The target is a pentapeptide MXKDX repeat protein from an unclassified Rhizobium.

Target sequence, possibly a single domain of the protein: MLKFTLAAAFLASAFAVHVYAQEKMLKCDEPTVMQMSADADAMTDASKKAEAMKEMNLAKEAFKTQMVDECMMHMENARKTMGKS

Starting antibody Fv, with heavy (H:) and light (L:) chains each numbered sequentially: VH: QVQLQESGPGLVKPSETLSLTCTVSGGSISSDRNFWGWIRQPPGKGLEWIGSIFNGERTFYNPSLKSRVTISVDTSKNQFSLKMNSMTAADTAVYYCARREPPSLDSSGKRFRPTKDYWGQGTLVTVSS VL: QSALTQPPSVSGAPGQRVAISCTGSSANPVLSSAVHWYQQLPRTAPKLLIYGSSNRPSGVPDRFSGSQSGTSASLVITGLQPEDEADYFCQSYDSSTFSYVFGTGTKVTVL

In silico complex, binder last:
Amino acid sequence: MLKFTLAAAFLASAFAVHVYAQEKMLKCDEPTVMQMSADADAMTDASKKAEAMKEMNLAKEAFKTQMVDECMMHMENARKTMGKS
Amino acid sequence: QVQLQESGPGLVKPSETLSLTCTVSGGSISSDRNFWGWIRQPPGKGLEWIGSIFNGERTFYNPSLKSRVTISVDTSKNQFSLKMNSMTAADTAVYYCARREPPSLDSSGKRFRPTKDYWGQGTLVTVSS
Amino acid sequence: QSALTQPPSVSGAPGQRVAISCTGSSANPVLSSAVHWYQQLPRTAPKLLIYGSSNRPSGVPDRFSGSQSGTSASLVITGLQPEDEADYFCQSYDSSTFSYVFGTGTKVTVL
Repeated sequence: MLKFTLAAAFLASAFAVHVYAQEKMLKCDEPTVMQMSADADAMTDASKKAEAMKEMNLAKEAFKTQMVDECMMHMENARKTMGKS
Repeated sequence: QVQLQESGPGLVKPSETLSLTCTVSGGSISSDRNFWGWIRQPPGKGLEWIGSIFNGERTFYNPSLKSRVTISVDTSKNQFSLKMNSMTAADTAVYYCARREPPSLDSSGKRFRPTKDYWGQGTLVTVSS
Repeated sequence: QSALTQPPSVSGAPGQRVAISCTGSSANPVLSSAVHWYQQLPRTAPKLLIYGSSNRPSGVPDRFSGSQSGTSASLVITGLQPEDEADYFCQSYDSSTFSYVFGTGTKVTVL
């Protein structure tokens, strides 16, 4: 119980910092889109969560239709929203 | 309606720096969902993307031009600009500024709004000694 | 450079069908993003004709259609009209370099 709780907290904290702190150009690909959708869904601020989820839904639509530039734009908007939390 | 207009010198000497400005009217350049870009077309030839700025912050450049291009924004004047160093005769072209509006949902969250595209009229820049 | 490949020209009589191909370069033959199409009438700025592979903006006649597969995209003009005489450019996005890429351009001539 204690080991699992500590390990989960470490992984979540390190993962979230790694994703945001990199400030690299986001690539519109399946792993990145899925991870950012999960990050948006995990937000605790209700209004920022709603905004980030809206942008990630648009990013997923663009990804499925191969509109990669629109996908990237929506992911950038979501990251900006999540990075300000 | 959004309108874009290029301004700047029509003649540049070799090795000098080109400086062009795009003035935006009927909309705000500081929108967080827009690419603002520069494209050029040598006479009788095809279109070449030079670079873009997204959200007034993040710039993207054509890799073949990146070493000599800078795109910047002046939000107080509702303008974005192109500087291109070390001009040569091969840089003679019509220069366009352009805006792509991404698809989005409307305020009700239900209607998919399609991509729109806006271009300036273009300005001929000749590089001649 | 990784410009998208188009035929230099195509021609047809009024009322005929013409098709313009747009393919990835020999180094990158797979199209990784949806292809947009621009029409450029003489002495004018390009105008968005097709976006997202097959969608027409408002005001574009339905005789223009687009399609895309993993290696190529196509613009088809049916019922060719004299006013369709223009240059046509495809455009896509290279996610590996985060850059827009135009096709080499196709001149459509109406005979």

All structures and effects on binding described here are computed, and none has been measured.

The first candidate carries H:N55Q in CDR-H2, and predicted binding is reduced relative to the starting design. H:N55 only grazes target N77. Glutamine keeps the amide but adds a methylene, so the extra length may fit poorly here, although the variant has no reliable pose to confirm this. The starting sequence remains the working design.

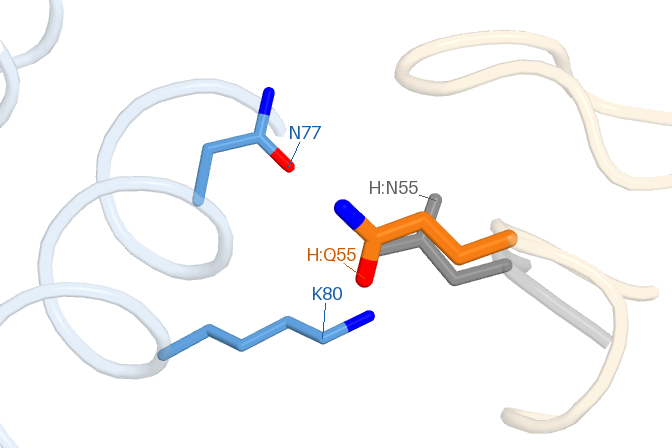
H:N55Q is overlaid on the earlier design's pose near target N77 and K80, with the old side chain in gray, the new one in orange and target residues in blue. Dashes in these pictures mark polar contacts in a single prediction; the text counts only contacts that most of the models share.

Two CDR-L3 mutations, L:S95L and L:F98L, together give a predicted loss. In the working design, L:S95 lightly touches target K27 and V68, while the L:F98 ring lies against M25, L26, K27 and M72. The new complex cannot be modelled with confidence. Leucine may crowd the serine's site or cover less surface than the ring, but the two effects cannot be separated, and neither mutation is kept.

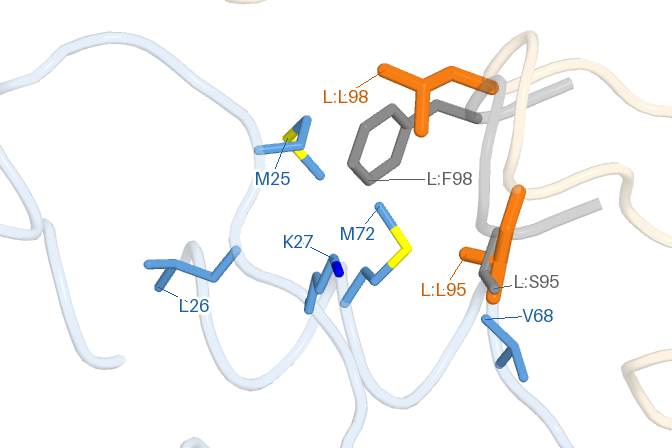
L:S95L and L:F98L are shown with target M25, L26, K27, V68 and M72.

Combining H:F54Y in CDR-H2 with H:R100G in CDR-H3 is computed to be strongly unfavorable. Beforehand, H:F54 rests on target M73 and E76, and H:R100 forms a salt bridge with target D69. Tyrosine adds a hydroxyl that could be costly to bury, while glycine removes the charge and may loosen the loop. Either could be responsible, and no dependable pose emerges. The pair is discarded.

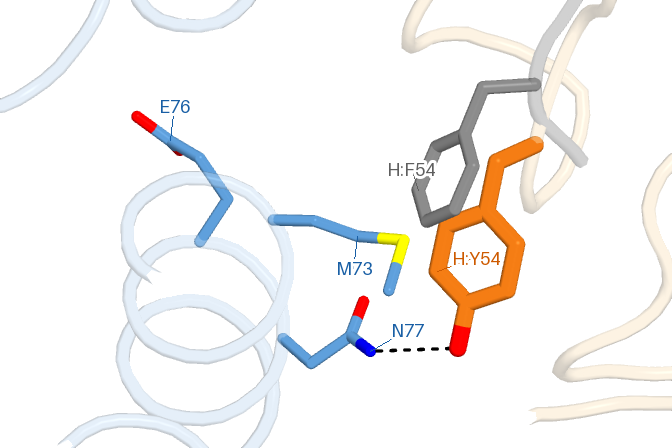
H:F54Y is shown with target M73, E76 and N77.

With L:G52N in CDR-L2, predicted binding is reduced. The glycine makes only glancing contact with target M67, and the variant's placement is uncertain. Glycine fits tight spaces and backbone angles that most residues cannot, so the site may lack room for asparagine. The working design keeps L:G52.

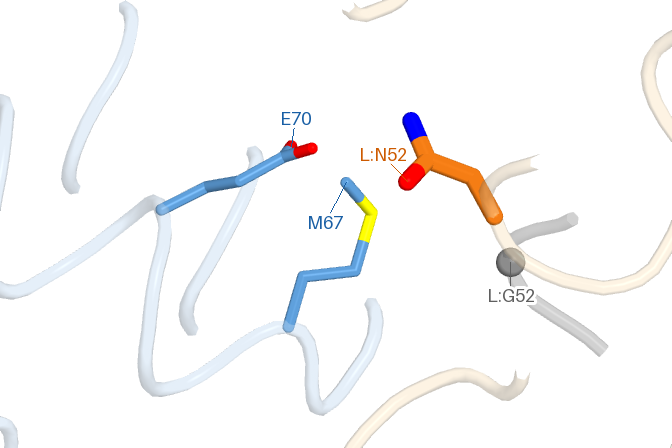
L:G52N is shown beside target M67 and E70.

The CDR-L3 mutation L:Y93K brings a predicted loss. The tyrosine lies across target V68, D69 and M72. Lysine could in principle pair with D69, but a flexible, charged chain is probably a poor substitute for a ring beside valine and methionine. No trustworthy pose is available to check this, and the tyrosine stays.

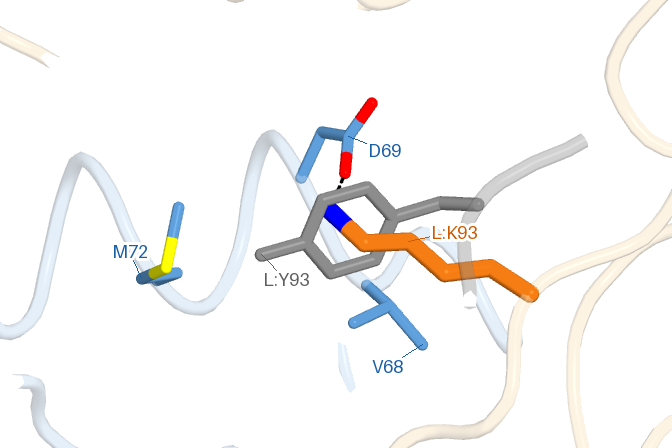
L:Y93K is shown with target V68, D69 and M72.

In CDR-H3, H:P102I produces a large predicted gain. Proline packs only against target M73, whereas isoleucine reaches E70, M73 and H74, spanning a turn of the helix. Its branched hydrocarbon side chain probably fills this surface better, and removing the proline ring may let the loop settle differently.

Elsewhere, H:L105 gains contact with target K54, and L:H36 with target M67. The backbone hydrogen bond from H:P103 to target H74 is lost, as is the contact of L:Y93 with target M72. This candidate becomes the working design.

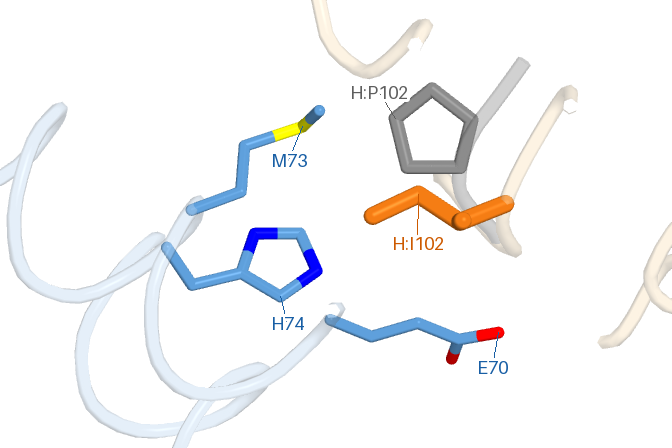
H:P102I is shown against target E70, M73 and H74.

The next candidate pairs the reversion H:I102P with L:F98N in CDR-L3, and predicted binding is greatly reduced. It removes the isoleucine that covers target E70, M73 and H74, and puts a small polar amide in place of a ring now resting on M25 and M72. Its pose is unresolved. Since the reversion alone could explain a large loss, the result says little about L:F98N. Both mutations are dropped.

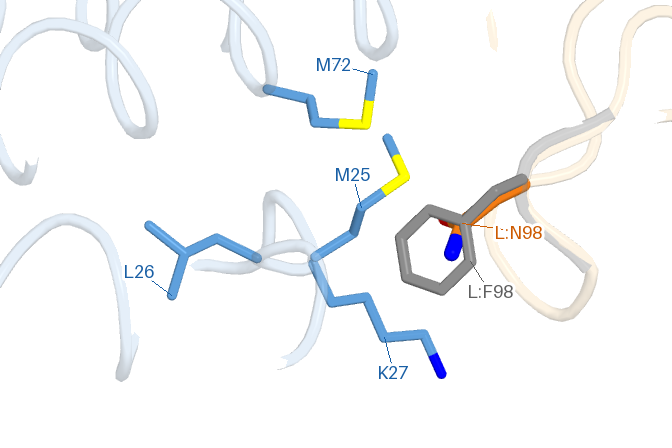
L:F98N is overlaid on the earlier design's pose with target M25, L26, K27 and M72.

H:T59Y in CDR-H2 leaves predicted binding essentially unchanged. Neither threonine nor tyrosine makes a persistent contact with the target, so the added ring apparently has nothing to engage. The mutation is not carried forward.

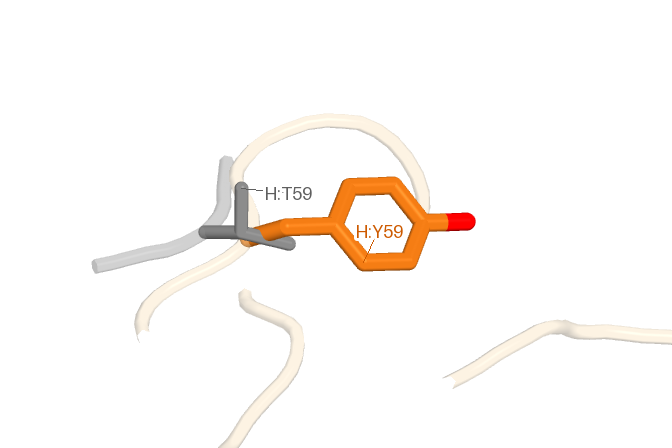
H:T59Y is shown with no target residue near enough to be drawn.

A large predicted loss follows from H:R111P in CDR-H3. The arginine has no consistent target contact in this working design, and the variant cannot be placed reliably, so contacts do not explain the result. Proline restricts the backbone and may disturb the shape of the loop in this sequence context. The candidate is set aside.

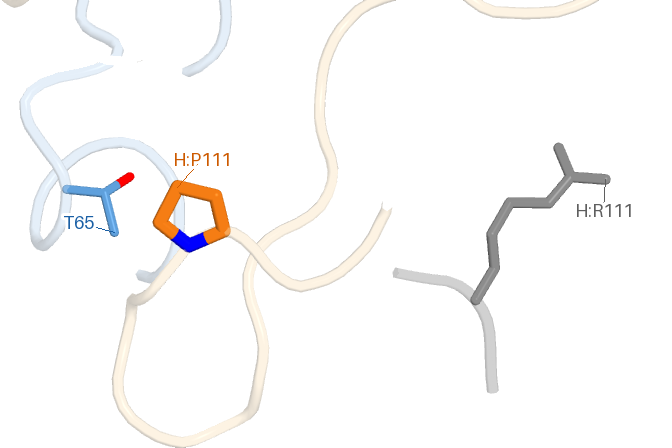
H:R111P is overlaid on the earlier design's pose near target T65.

H:F60L in CDR-H2 is computed to be favorable. Phenylalanine touches target M25 and M72, while leucine retains only M25, so the gain is not explained by added contact. A smaller, more adaptable nonpolar side chain may simply sit more comfortably beside these methionines. H:F60L joins H:P102I in the working design.

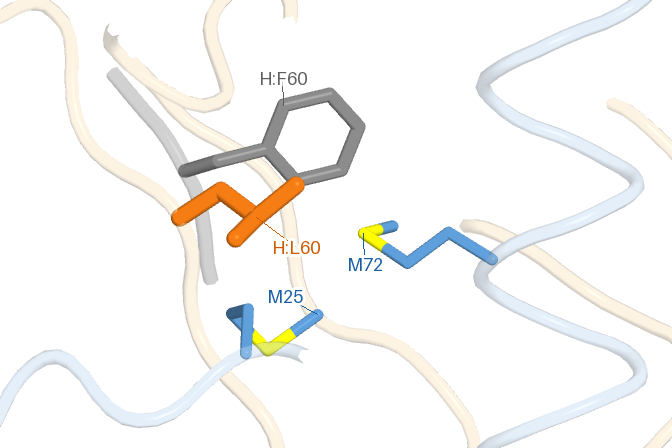
H:F60L is shown with target M25 and M72.

Predicted binding is about the same with L:S96N in CDR-L3. Serine brushes target K27, and asparagine forms a hydrogen bond to it. Such a bond may yield little because both partners must give up interactions with water to make it. The working design retains serine.

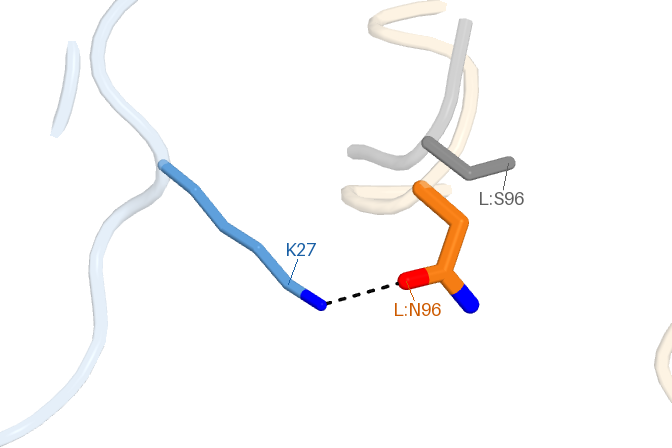
L:S96N is shown beside target K27.

The CDR-H1 mutation H:F35Y is computed to be roughly neutral. Both rings lie against target M73, and the added hydroxyl gains no partner on the target, suggesting that the shared ring supplies the interaction. Phenylalanine stays.

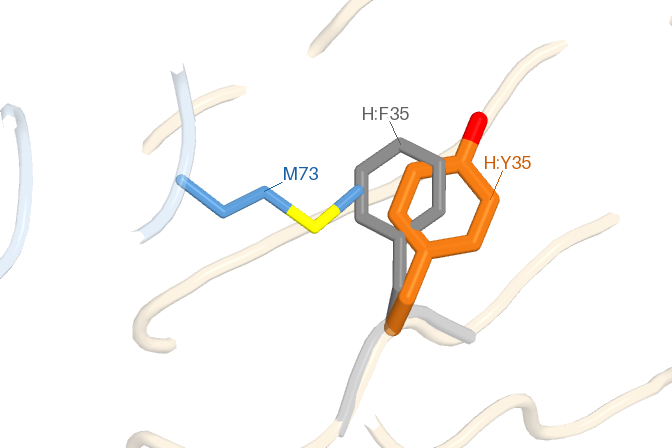
H:F35Y is shown against target M73.

Introducing H:P103R and H:R111P together in CDR-H3 gives a predicted gain. H:P103 merely rests against target E70. Arginine keeps that contact and adds a salt bridge and a backbone hydrogen bond to E70, a hydrogen bond to T65 and packing against M67. Its long hydrocarbon stem and positive tip appear well matched to this mixed nonpolar and acidic patch. H:R111, which by now touches target L58, gives way to a proline with no lasting target contact.

Around them, H:L105 shifts from target K54 to L58, H:F54 reaches target M25, H:L60 reaches target M72, and H:R100 loses its salt bridge to target D69. The new contacts and the earlier result for H:R111P make H:P103R a plausible source of the gain, but it is never tested alone, and proline may behave differently in the altered loop. Both mutations enter the working design.

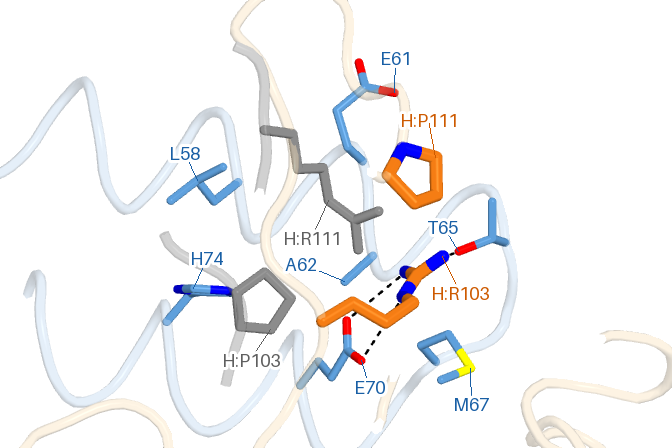
H:P103R and H:R111P are shown with target L58, E61, A62, T65, M67, E70 and H74.

When H:I102L in CDR-H3 is combined with L:H36R in CDR-L1, predicted binding is sharply reduced. Leucine keeps target E70 and M73 but exchanges H74 for D69. L:H36 packs against target M67, whereas its replacement only skims D69. H:R103 also loses its hydrogen bonds to target T65 and E70, and H:E57 its salt bridge to target K80.

New contacts from H:N55 to target K80 and a restored bridge from H:R100 to target D69 evidently do not compensate. Either the altered branching at H:102 or the long arginine at L:36 might displace CDR-H3. Neither is adopted.

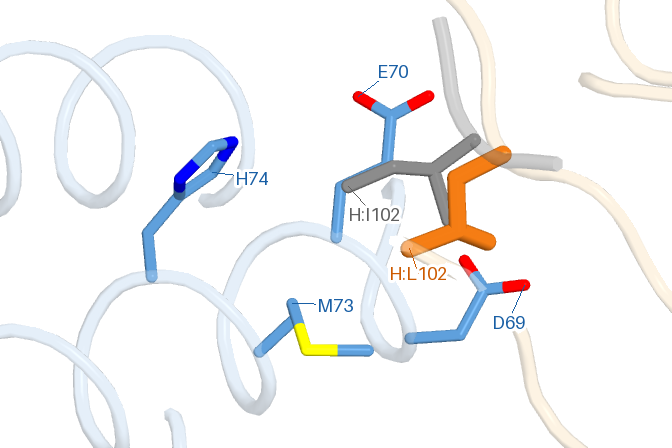
H:I102L is shown with target D69, E70, M73 and H74.

H:N34H in CDR-H1 makes no appreciable difference to predicted binding. Both side chains are only marginally in contact with target M73. The surrounding changes may cancel: H:D32 gains a backbone hydrogen bond to target N77 but approaches the like-charged target E55, while the bridge from H:R100 to target D69 returns and that from H:E57 to target K80 disappears. The working design stays as it is.

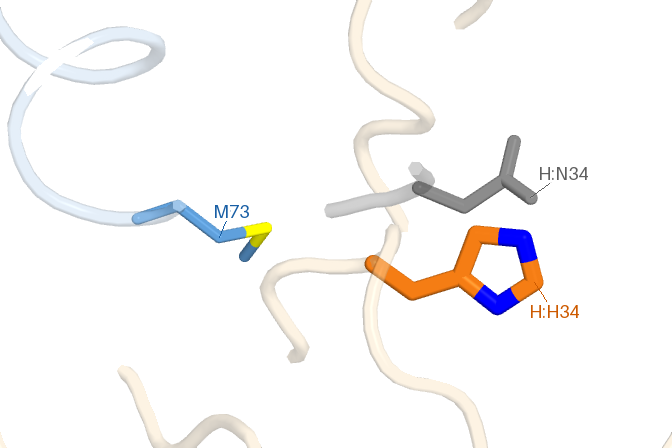
H:N34H is shown near target M73.

The best design overall carries H:F60L, H:P102I, H:P103R and H:R111P with the original light chain. It shows a large predicted gain over the start, and its interface is modelled with confidence.

Final sequence: VH: QVQLQESGPGLVKPSETLSLTCTVSGGSISSDRNFWGWIRQPPGKGLEWIGSIFNGERTLYNPSLKSRVTISVDTSKNQFSLKMNSMTAADTAVYYCARREIRSLDSSGKPFRPTKDYWGQGTLVTVSS VL: QSALTQPPSVSGAPGQRVAISCTGSSANPVLSSAVHWYQQLPRTAPKLLIYGSSNRPSGVPDRFSGSQSGTSASLVITGLQPEDEADYFCQSYDSSTFSYVFGTGTKVTVL

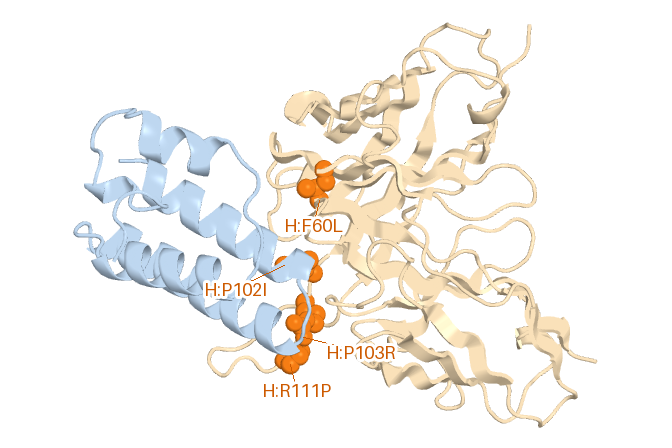
The whole final complex is shown with the target in pale blue, the binder in pale orange and the side chains that differ from the start as orange spheres.

Against this target, the predictions favor close nonpolar packing along the helix from V68 to K80, supported by complementary charges. The clearest preference is isoleucine over proline at H:102, covering target E70, M73 and H74. Arginine at H:103, tested only alongside proline at H:111, suits target T65, M67 and E70. Leucine is preferred to phenylalanine at H:60 beside target M25, and either phenylalanine or tyrosine serves at H:35.

The predictions also favor keeping the ring of L:Y93 on target V68 and D69. H:F54, L:F98 and L:H36 all cover target methionines, though the case for retaining them rests on paired mutations. The modelled interface further includes salt bridges from H:E57 and H:R58 to target K80 and E76, respectively, and hydrogen bonds from L:S33 and L:A34 to target Q66 and from L:Y100 to target D69, all at positions left untested.

The computed results argue against glutamine at H:55, asparagine at L:52, lysine at L:93, proline introduced alone at H:111, and the pairs L:S95L with L:F98L, H:F54Y with H:R100G, and H:I102L with L:H36R. They offer little reward for bulk that does not reach the target or for an isolated hydrogen bond at the edge of the site.